Interviewer: An exposed aspartate marks one end of this site, in a loop between a helix and a strand. The target is an ACT domain-containing protein from a freshwater metagenome, possibly one domain of a longer chain.

Its sequence is: MRSIGEAKTSYYLNLKVSDESGVLAAISNEFAKHDVSIQAVRQDGEGDAASLIIRTHEAPESRLRATVEALESMTAVREVLGVMRVEGAGA

The starting minibinder, 77 residues long, is: SRSWEVEIGDPKIIVIFFNLVKGLSKDELEEAKEELREVLKEMAESPEYKSERTAFIIVMLNHFIFLVNQVLEEKEQ

Computed backbone of the complex, before any changes:
Amino acid sequence: MRSIGEAKTSYYLNLKVSDESGVLAAISNEFAKHDVSIQAVRQDGEGDAASLIIRTHEAPESRLRATVEALESMTAVREVLGVMRVEGAGA
Amino acid sequence: SRSWEVEIGDPKIIVIFFNLVKGLSKDELEEAKEELREVLKEMAESPEYKSERTAFIIVMLNHFIFLVNQVLEEKEQ
């Protein structure tokens, strides 16, 4: 029986990021390194900080977790405000 | 503008790209992946990429890299 880490799900991420050019490209490169595709991105920006909300395509949860851990170590990502698993919900 | 949104939804460009890359060798796919990732890295380091249009291209590049990896996984079976 496979572990939970191999089950496919998608994540909704809420990140507090610097509101500067280049931040999304850096984050997207981290997703690409872990073979996770981005389905949608929304940014609500305010001055020197912004909320970046990312919905991923389905991926093995182990890859999603690794991506979040890598994001947490990025200087451009000030904080991972929330991670939510989204399954079968449509949207 | 302080707020923007981008979404990848249309599968036709995905299918076209997928069909194109399926004809590449494993070595060519690995090289394409590295080149696409280099573009993302350059965009991350360059201040000239500031607009919502850049965001759409960035998200599309991420998706293309994902598709290349899908084809590589299929060839390694």
């Amino acid at each position: 029986m496979r572990s939970i880490g191999e089950a496919k799900t998608s994540y909704y991420l809420n990140l507090k990021v610097s509101d500067e050019s280049g931040v999304l490209a850096a984050i997207s490169n981290e997703f690409a390194k872990h073979d996770v595709s981005i389905q949608a991105v929304r940014q609500d920006g305010e001055g020197d900080a912004a909320s970046l909300i990312i919905r991923t395509h389905e991926a093995p949860e182990s890859r999603l977790r690794a991506t979040v851990e890598a994001l947490e170590s990025m200087t451009a990502v000030r904080e991972v405000l929330g991670v939510m698993r989204v399954e079968g919900a449509g949207a | 503008s302080r707020s923007w949104e981008v979404e990848i939804g249309d599968p036709k460009i995905i299918v076209i790209f997928f069909n194109l890359v399926k004809g590449l060798s494993k070595d060519e796919l690995e090289e394409a992946k590295e080149e696409l990732r280099e573009v993302l890295k350059e965009m991350a380091e360059s201040p000239e990429y500031k607009s919502e249009r850049t965001a759409f291209i960035i998200v599309m590049l991420n998706h293309f890299i994902f598709l290349v990896n899908q084809v590589l996984e299929e060839k390694e079976q």

How do they meet?

Designer: Every structure here, and every gain, loss or tie, is a computed estimate rather than a measurement. That aspartate is target D35, which hydrogen-bonds with binder N69. The binder's first strand pairs with target Q39 to Q43, while its second and third helices cover the target helix around A25 to A32 and the following loop. Replacements are always in the binder, and each mutant is compared with the baseline, the best design so far.

Interviewer: What does K50->R with F66->L do?

Designer: The mutant ranks far worse. In the baseline, loop residue K50 rests against target S21, and F66, on the third helix, covers target D35 and S37. Leucine gives up a broad aromatic face and arginine adds a bulkier tip, but the mutant has no reliably predicted binding arrangement to show which matters.

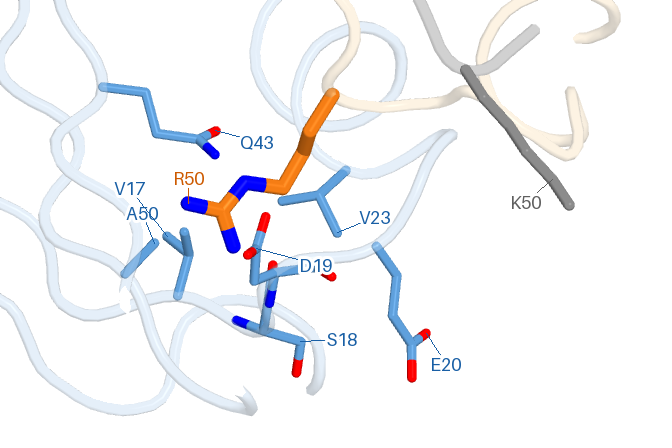
K50->R is overlaid on the baseline pose near target D19, E20 and V23, with the old side chain gray, the new one orange and target residues blue. The close-ups each come from a single predicted structure, whose polar contacts are dashed; a bond that most other predictions lack is treated as absent in the text.

Interviewer: And A44->Y with H63->F?

Designer: Predicted affinity falls sharply. A44, on the second helix, sits against target A25 and A26, where a tyrosine may not fit. Phenylalanine also cannot make the hydrogen bond from H63 to target S37. The model cannot place this mutant with confidence, so both explanations are guesses.

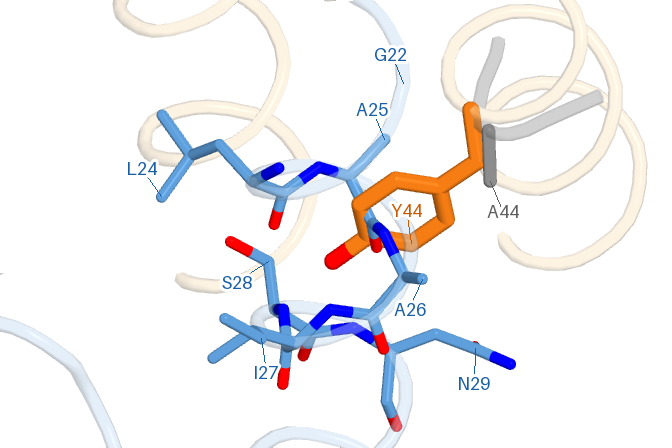
A44->Y is overlaid on the baseline pose beside target A25, A26 and N29.

Interviewer: What about E5->D with L40->D?

Designer: That is expected to hurt badly, and the docking becomes uncertain. Strand residue E5 lies along target R42, and L40, on the second helix, covers target S28 and N29. Burying a charge where leucine sits could be costly, though the shorter side chain at position 5 may contribute.

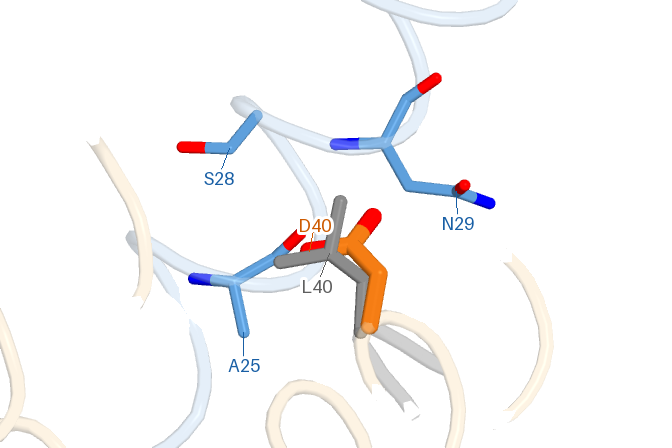
L40->D is overlaid on the baseline pose with target A25, S28 and N29.

Interviewer: How do R37->H and V59->H fare together?

Designer: They rank far worse, with no dependable model of the complex. Binder R37 only grazes the end of the target helix, whereas V59, on the third helix, presses against target I38. I suspect a polar ring suits that hydrophobic spot poorly, but the two effects are not separated.

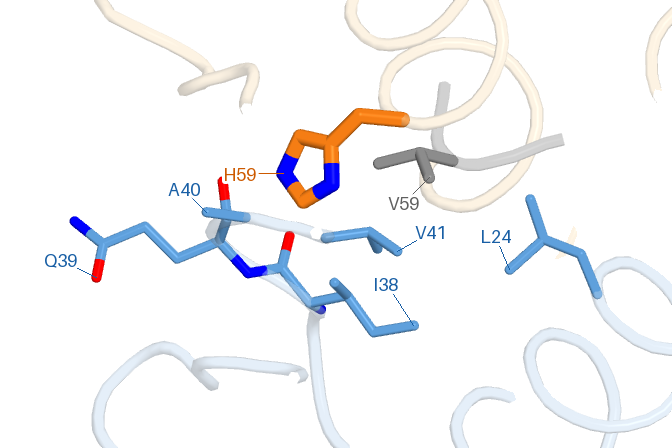
V59->H appears with target L24, I38 and V41.

Interviewer: Suppose we take R2->M and I65->Q.

Designer: There is a large fall in predicted affinity, and again no clear placement. R2, near the binder's tip, brushes target Q43, G45 and E46, while I65, on the third helix, meets target A32. Losing either the positive charge or the hydrophobic contact might be responsible.

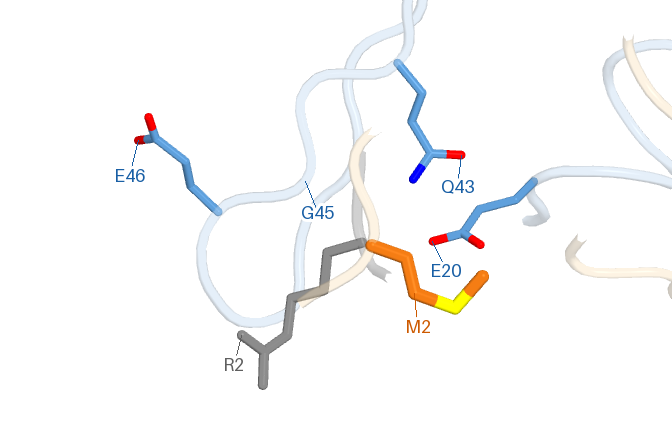
R2->M appears with target Q43, G45 and E46.

Interviewer: What if A44->Y is paired with V59->Y?

Designer: This mutant ranks far worse too, so the starting design remains the baseline. Two small side chains, facing target A25 and I38 respectively, become large rings, and no convincing complex emerges. Crowding would fit every replacement at these two positions, although none is tested alone.

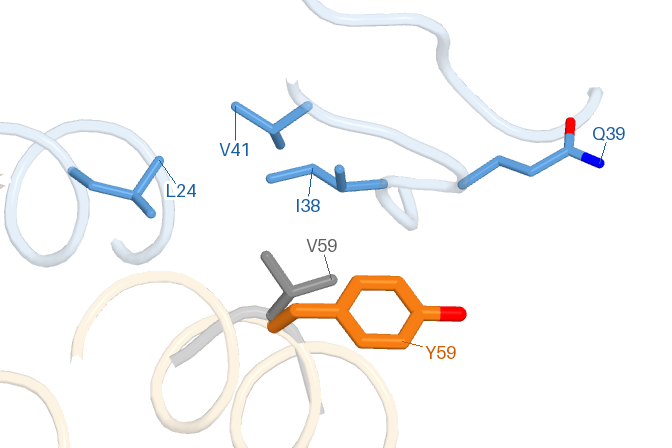
V59->Y is overlaid on the baseline pose near target L24, I38 and V41.

Interviewer: What happens with N62->H and F66->Y?

Designer: Predicted affinity rises greatly, and this becomes the baseline. On the third helix, N62 hydrogen-bonds to the backbone of target S28, V36 and I38. H62 drops the V36 bond, keeps the others, adds one to the S28 side chain, and fits against A32 and S37 as well as I38. Y66 shifts from target D35 toward H57, with a backbone hydrogen bond to S37.

Elsewhere, binder K33 and R37 form salt bridges with target D35, and binder R2 with target E46, although I8 loses its strand pairing with target Q39. Histidine plausibly fills the space better while still satisfying polar groups, but the credit belongs to the pair.

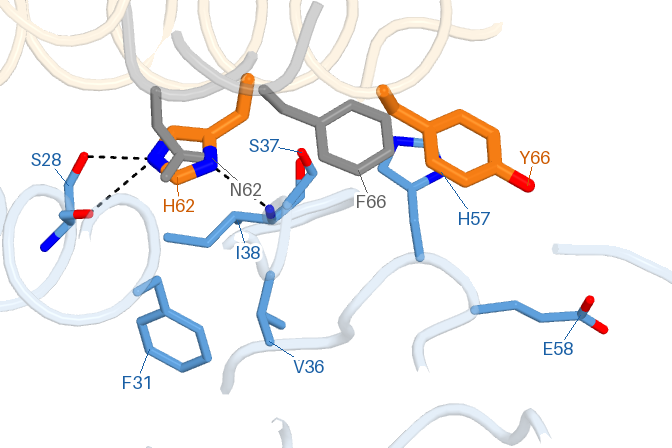
N62->H and F66->Y appear with target S28, S37, I38 and H57.

Interviewer: And R2->K alone?

Designer: It ranks about the same and is not kept. Lysine still leans on target E46 but loses arginine's salt bridge, suggesting that this peripheral charge pair counts for little.

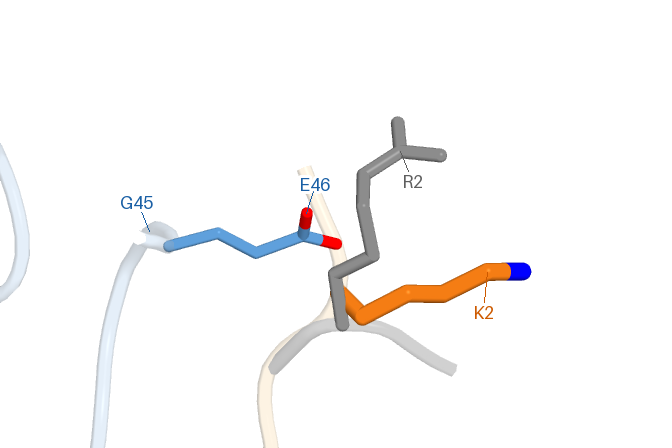
R2->K appears beside target G45 and E46.

Interviewer: How about S3->N with K50->N?

Designer: These are expected to help, and both carry forward. N3, just before the binder's strand, keeps serine's hydrogen bond to the backbone of target G45. N50 leaves target S21 and only skims V23 and L24. Meanwhile, binder H63 gains a hydrogen bond and packing with target H57, and W4 reaches target L52. The benefit may be indirect, since the replaced residues' own contacts do not explain it.

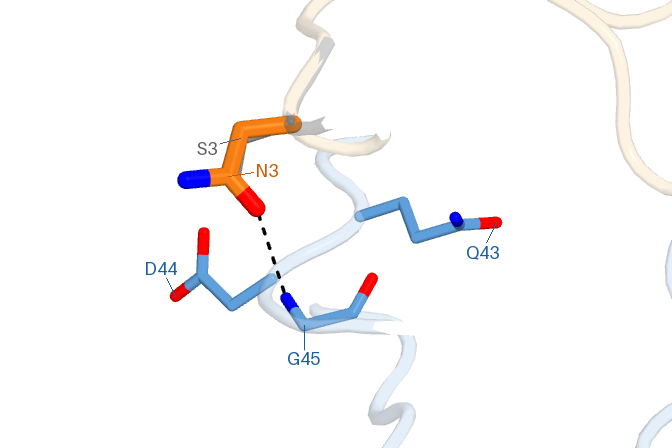
S3->N appears with target Q43, D44 and G45.

Interviewer: What do V6->A and I58->F do?

Designer: The mutant ranks worse and is dropped. A6 retains the backbone pairing with target V41, and F58, on the third helix, touches the same target L24, A25 and S28 as isoleucine. With the partners unchanged, I can only infer a poorer fit: too little side chain on the strand, or too much on the helix.

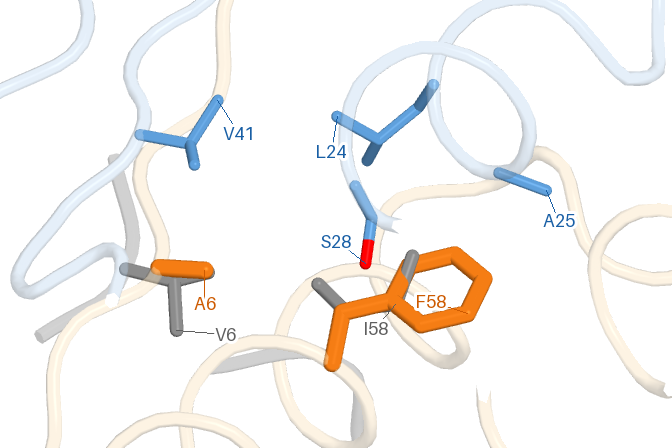
I58->F and V6->A appear with target L24, A25, S28 and V41.

Interviewer: What about I8->L with R37->K?

Designer: Predicted affinity holds roughly level, so the baseline stays. Either loop residue at position 8 hardly reaches target Q39. K37 preserves arginine's hydrogen bond to the backbone of target A32, packs there too, and makes a salt bridge with D35. Either long, positive side chain seems acceptable.

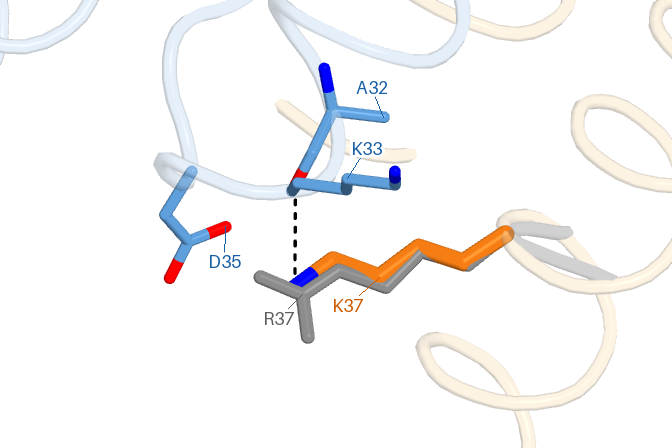
R37->K appears with target A32, K33 and D35.

Interviewer: What does N69->D do?

Designer: It is expected to hurt, and asparagine stays. N69, on the third helix, hydrogen-bonds to target D35, whereas D69 puts a second negative charge close to it. Repulsion in place of a hydrogen bond is the likely cost in this model.

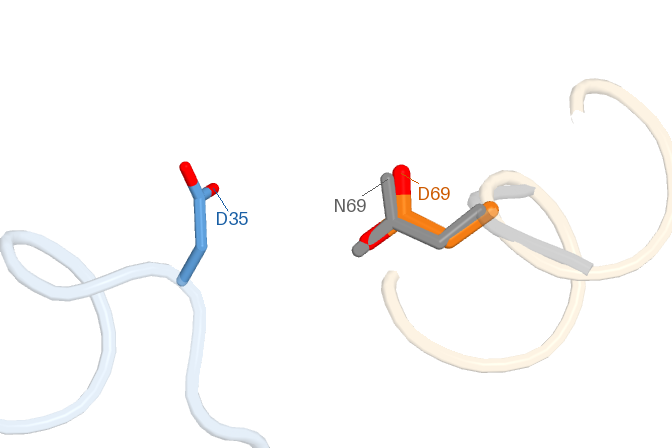
N69->D appears opposite target D35.

Interviewer: And P47->G with H63->K?

Designer: That ranks better and becomes the baseline. K63 stays against target H57 but loses histidine's hydrogen bond. G47, like proline, has only slight contact around target S21. Nearby, however, binder N50 gains hydrogen bonds to the backbone of target E20 and V23. Glycine may free the loop to settle there, though lysine's share is unknown.

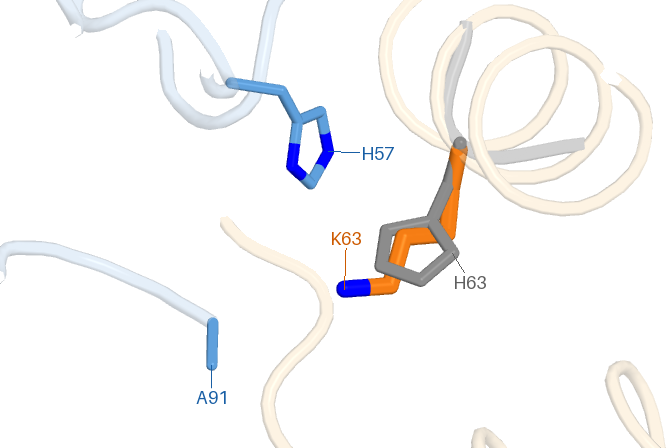
H63->K appears with target H57 and A91.

Interviewer: How does E5->V fare?

Designer: It is expected to make little difference, and E5 stays. Valine lies against target R42 just as glutamate does, while binder W4 loses its contact with that arginine. This strand position apparently does not need a negative charge.

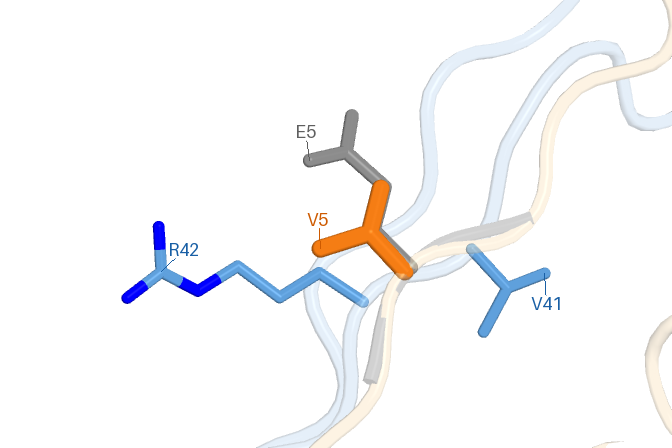
E5->V appears with target V41 and R42.

Interviewer: Consider K41->S with M43->L.

Designer: Predicted affinity falls, so neither is kept. Both sit on the second helix. K41 makes a backbone hydrogen bond with target N29, which S41 scarcely touches, and position 43 is marginal to target A25 either way. The lost bond may matter, or the replacements may disturb the helix itself.

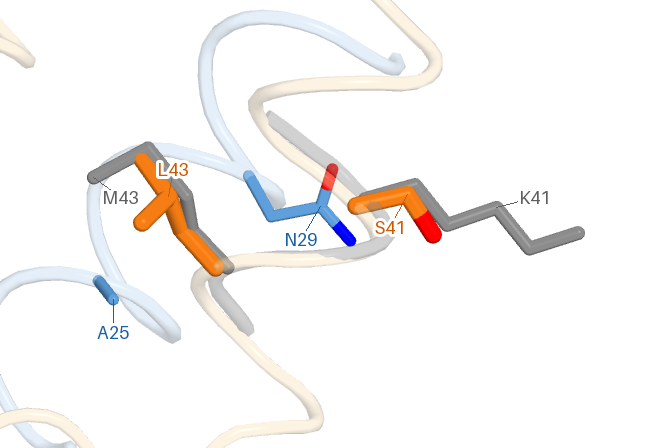
K41->S and M43->L appear with target A25 and N29.

Interviewer: What about Y49->D?

Designer: It ranks better and joins the baseline. Neither residue at this loop position has a lasting contact with the target. Its neighbour N50 now packs against target L24, while binder R2 loses its packing on target E46. Aspartate might favor a useful loop shape, but direct contacts cannot account for the gain.

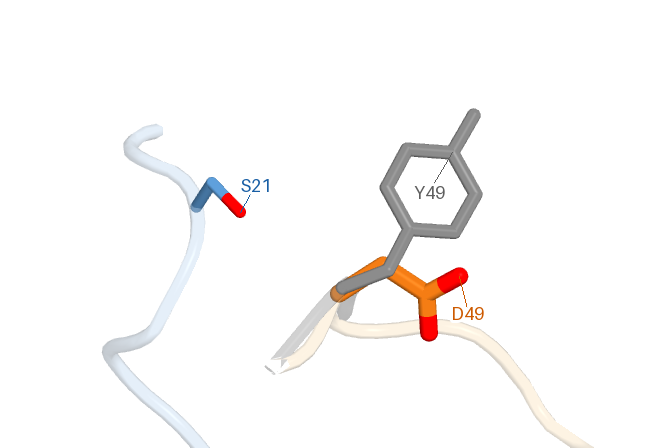
Y49->D appears near target S21.

Interviewer: And W4->F with I57->R?

Designer: The ranking is essentially unchanged, and the baseline stands. On the strand, F4 keeps tryptophan's backbone pairing and packing with target Q43 but gives up V41 and R42. Position 57, on the third helix, has no steady target partner before or after. The backbone pairing may matter more than ring size.

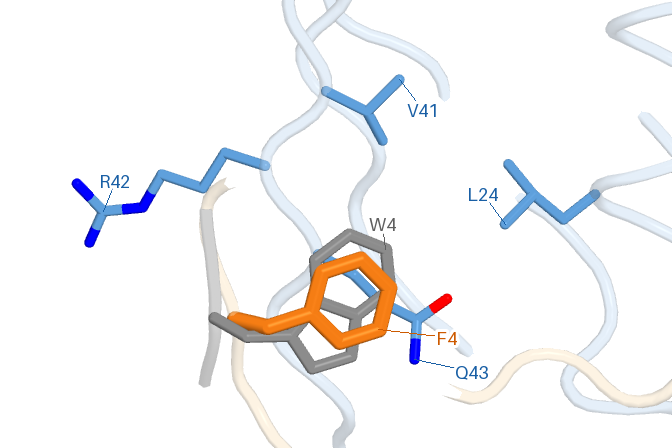
W4->F appears with target V41, R42 and Q43.

Interviewer: What does N69->D do on this baseline?

Designer: This time predicted affinity is about level, and N69 is retained. The hydrogen bond to target D35 disappears again, but D69 now has no persistent target contact. Taken together, the two mutants suggest that the bond is dispensable and that the penalty arises when the like charges sit close.

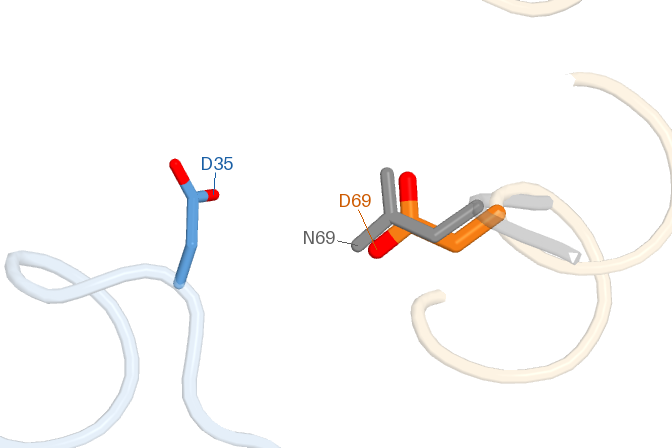
N69->D appears with target D35.

Interviewer: Which design comes out best overall?

Designer: The one carrying S3->N, P47->G, Y49->D, K50->N, N62->H, H63->K and F66->Y. It ranks far better than the start, with a confidently predicted interface.

Its sequence is: SRNWEVEIGDPKIIVIFFNLVKGLSKDELEEAKEELREVLKEMAESGEDNSERTAFIIVMLHKFIYLVNQVLEEKEQ

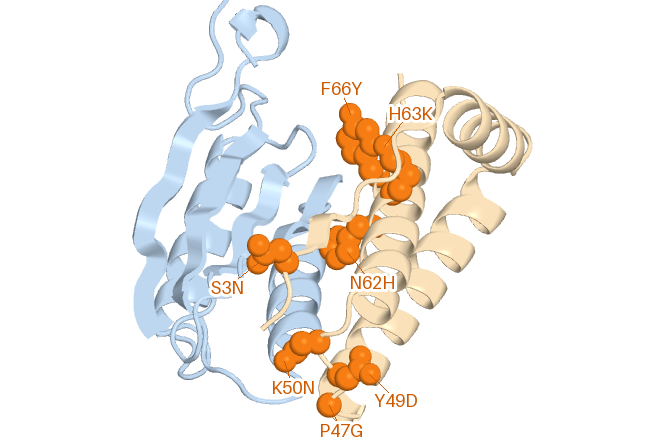
The whole final complex shows the target in pale blue and the binder in pale orange, with side chains that differ from the start as orange spheres.

Interviewer: So what does this target want from a binder?

Designer: The predictions favor a strand that pairs through binder positions 4 and 6 with target Q43 and V41, with an aromatic at 4 and some freedom at 5. At the centre, they favor histidine at 62, bonding to target S28 and I38, together with tyrosine at 66 against target H57, which K63 also touches. Binder A44, I58 and V59 provide small or aliphatic contacts around target A25, L24 and V41. A loop with G47, D49 and N50 suits the exposed backbone from target E20 to L24, and positive side chains at binder 33 and 37 complement target D35.

They argue against bringing an acid close to D35. More tentatively, because these replacements come in pairs, they disfavor rings at binder 44, 58 and 59, a charge at 40, a polar residue at 65, and smaller side chains at 6 and 41.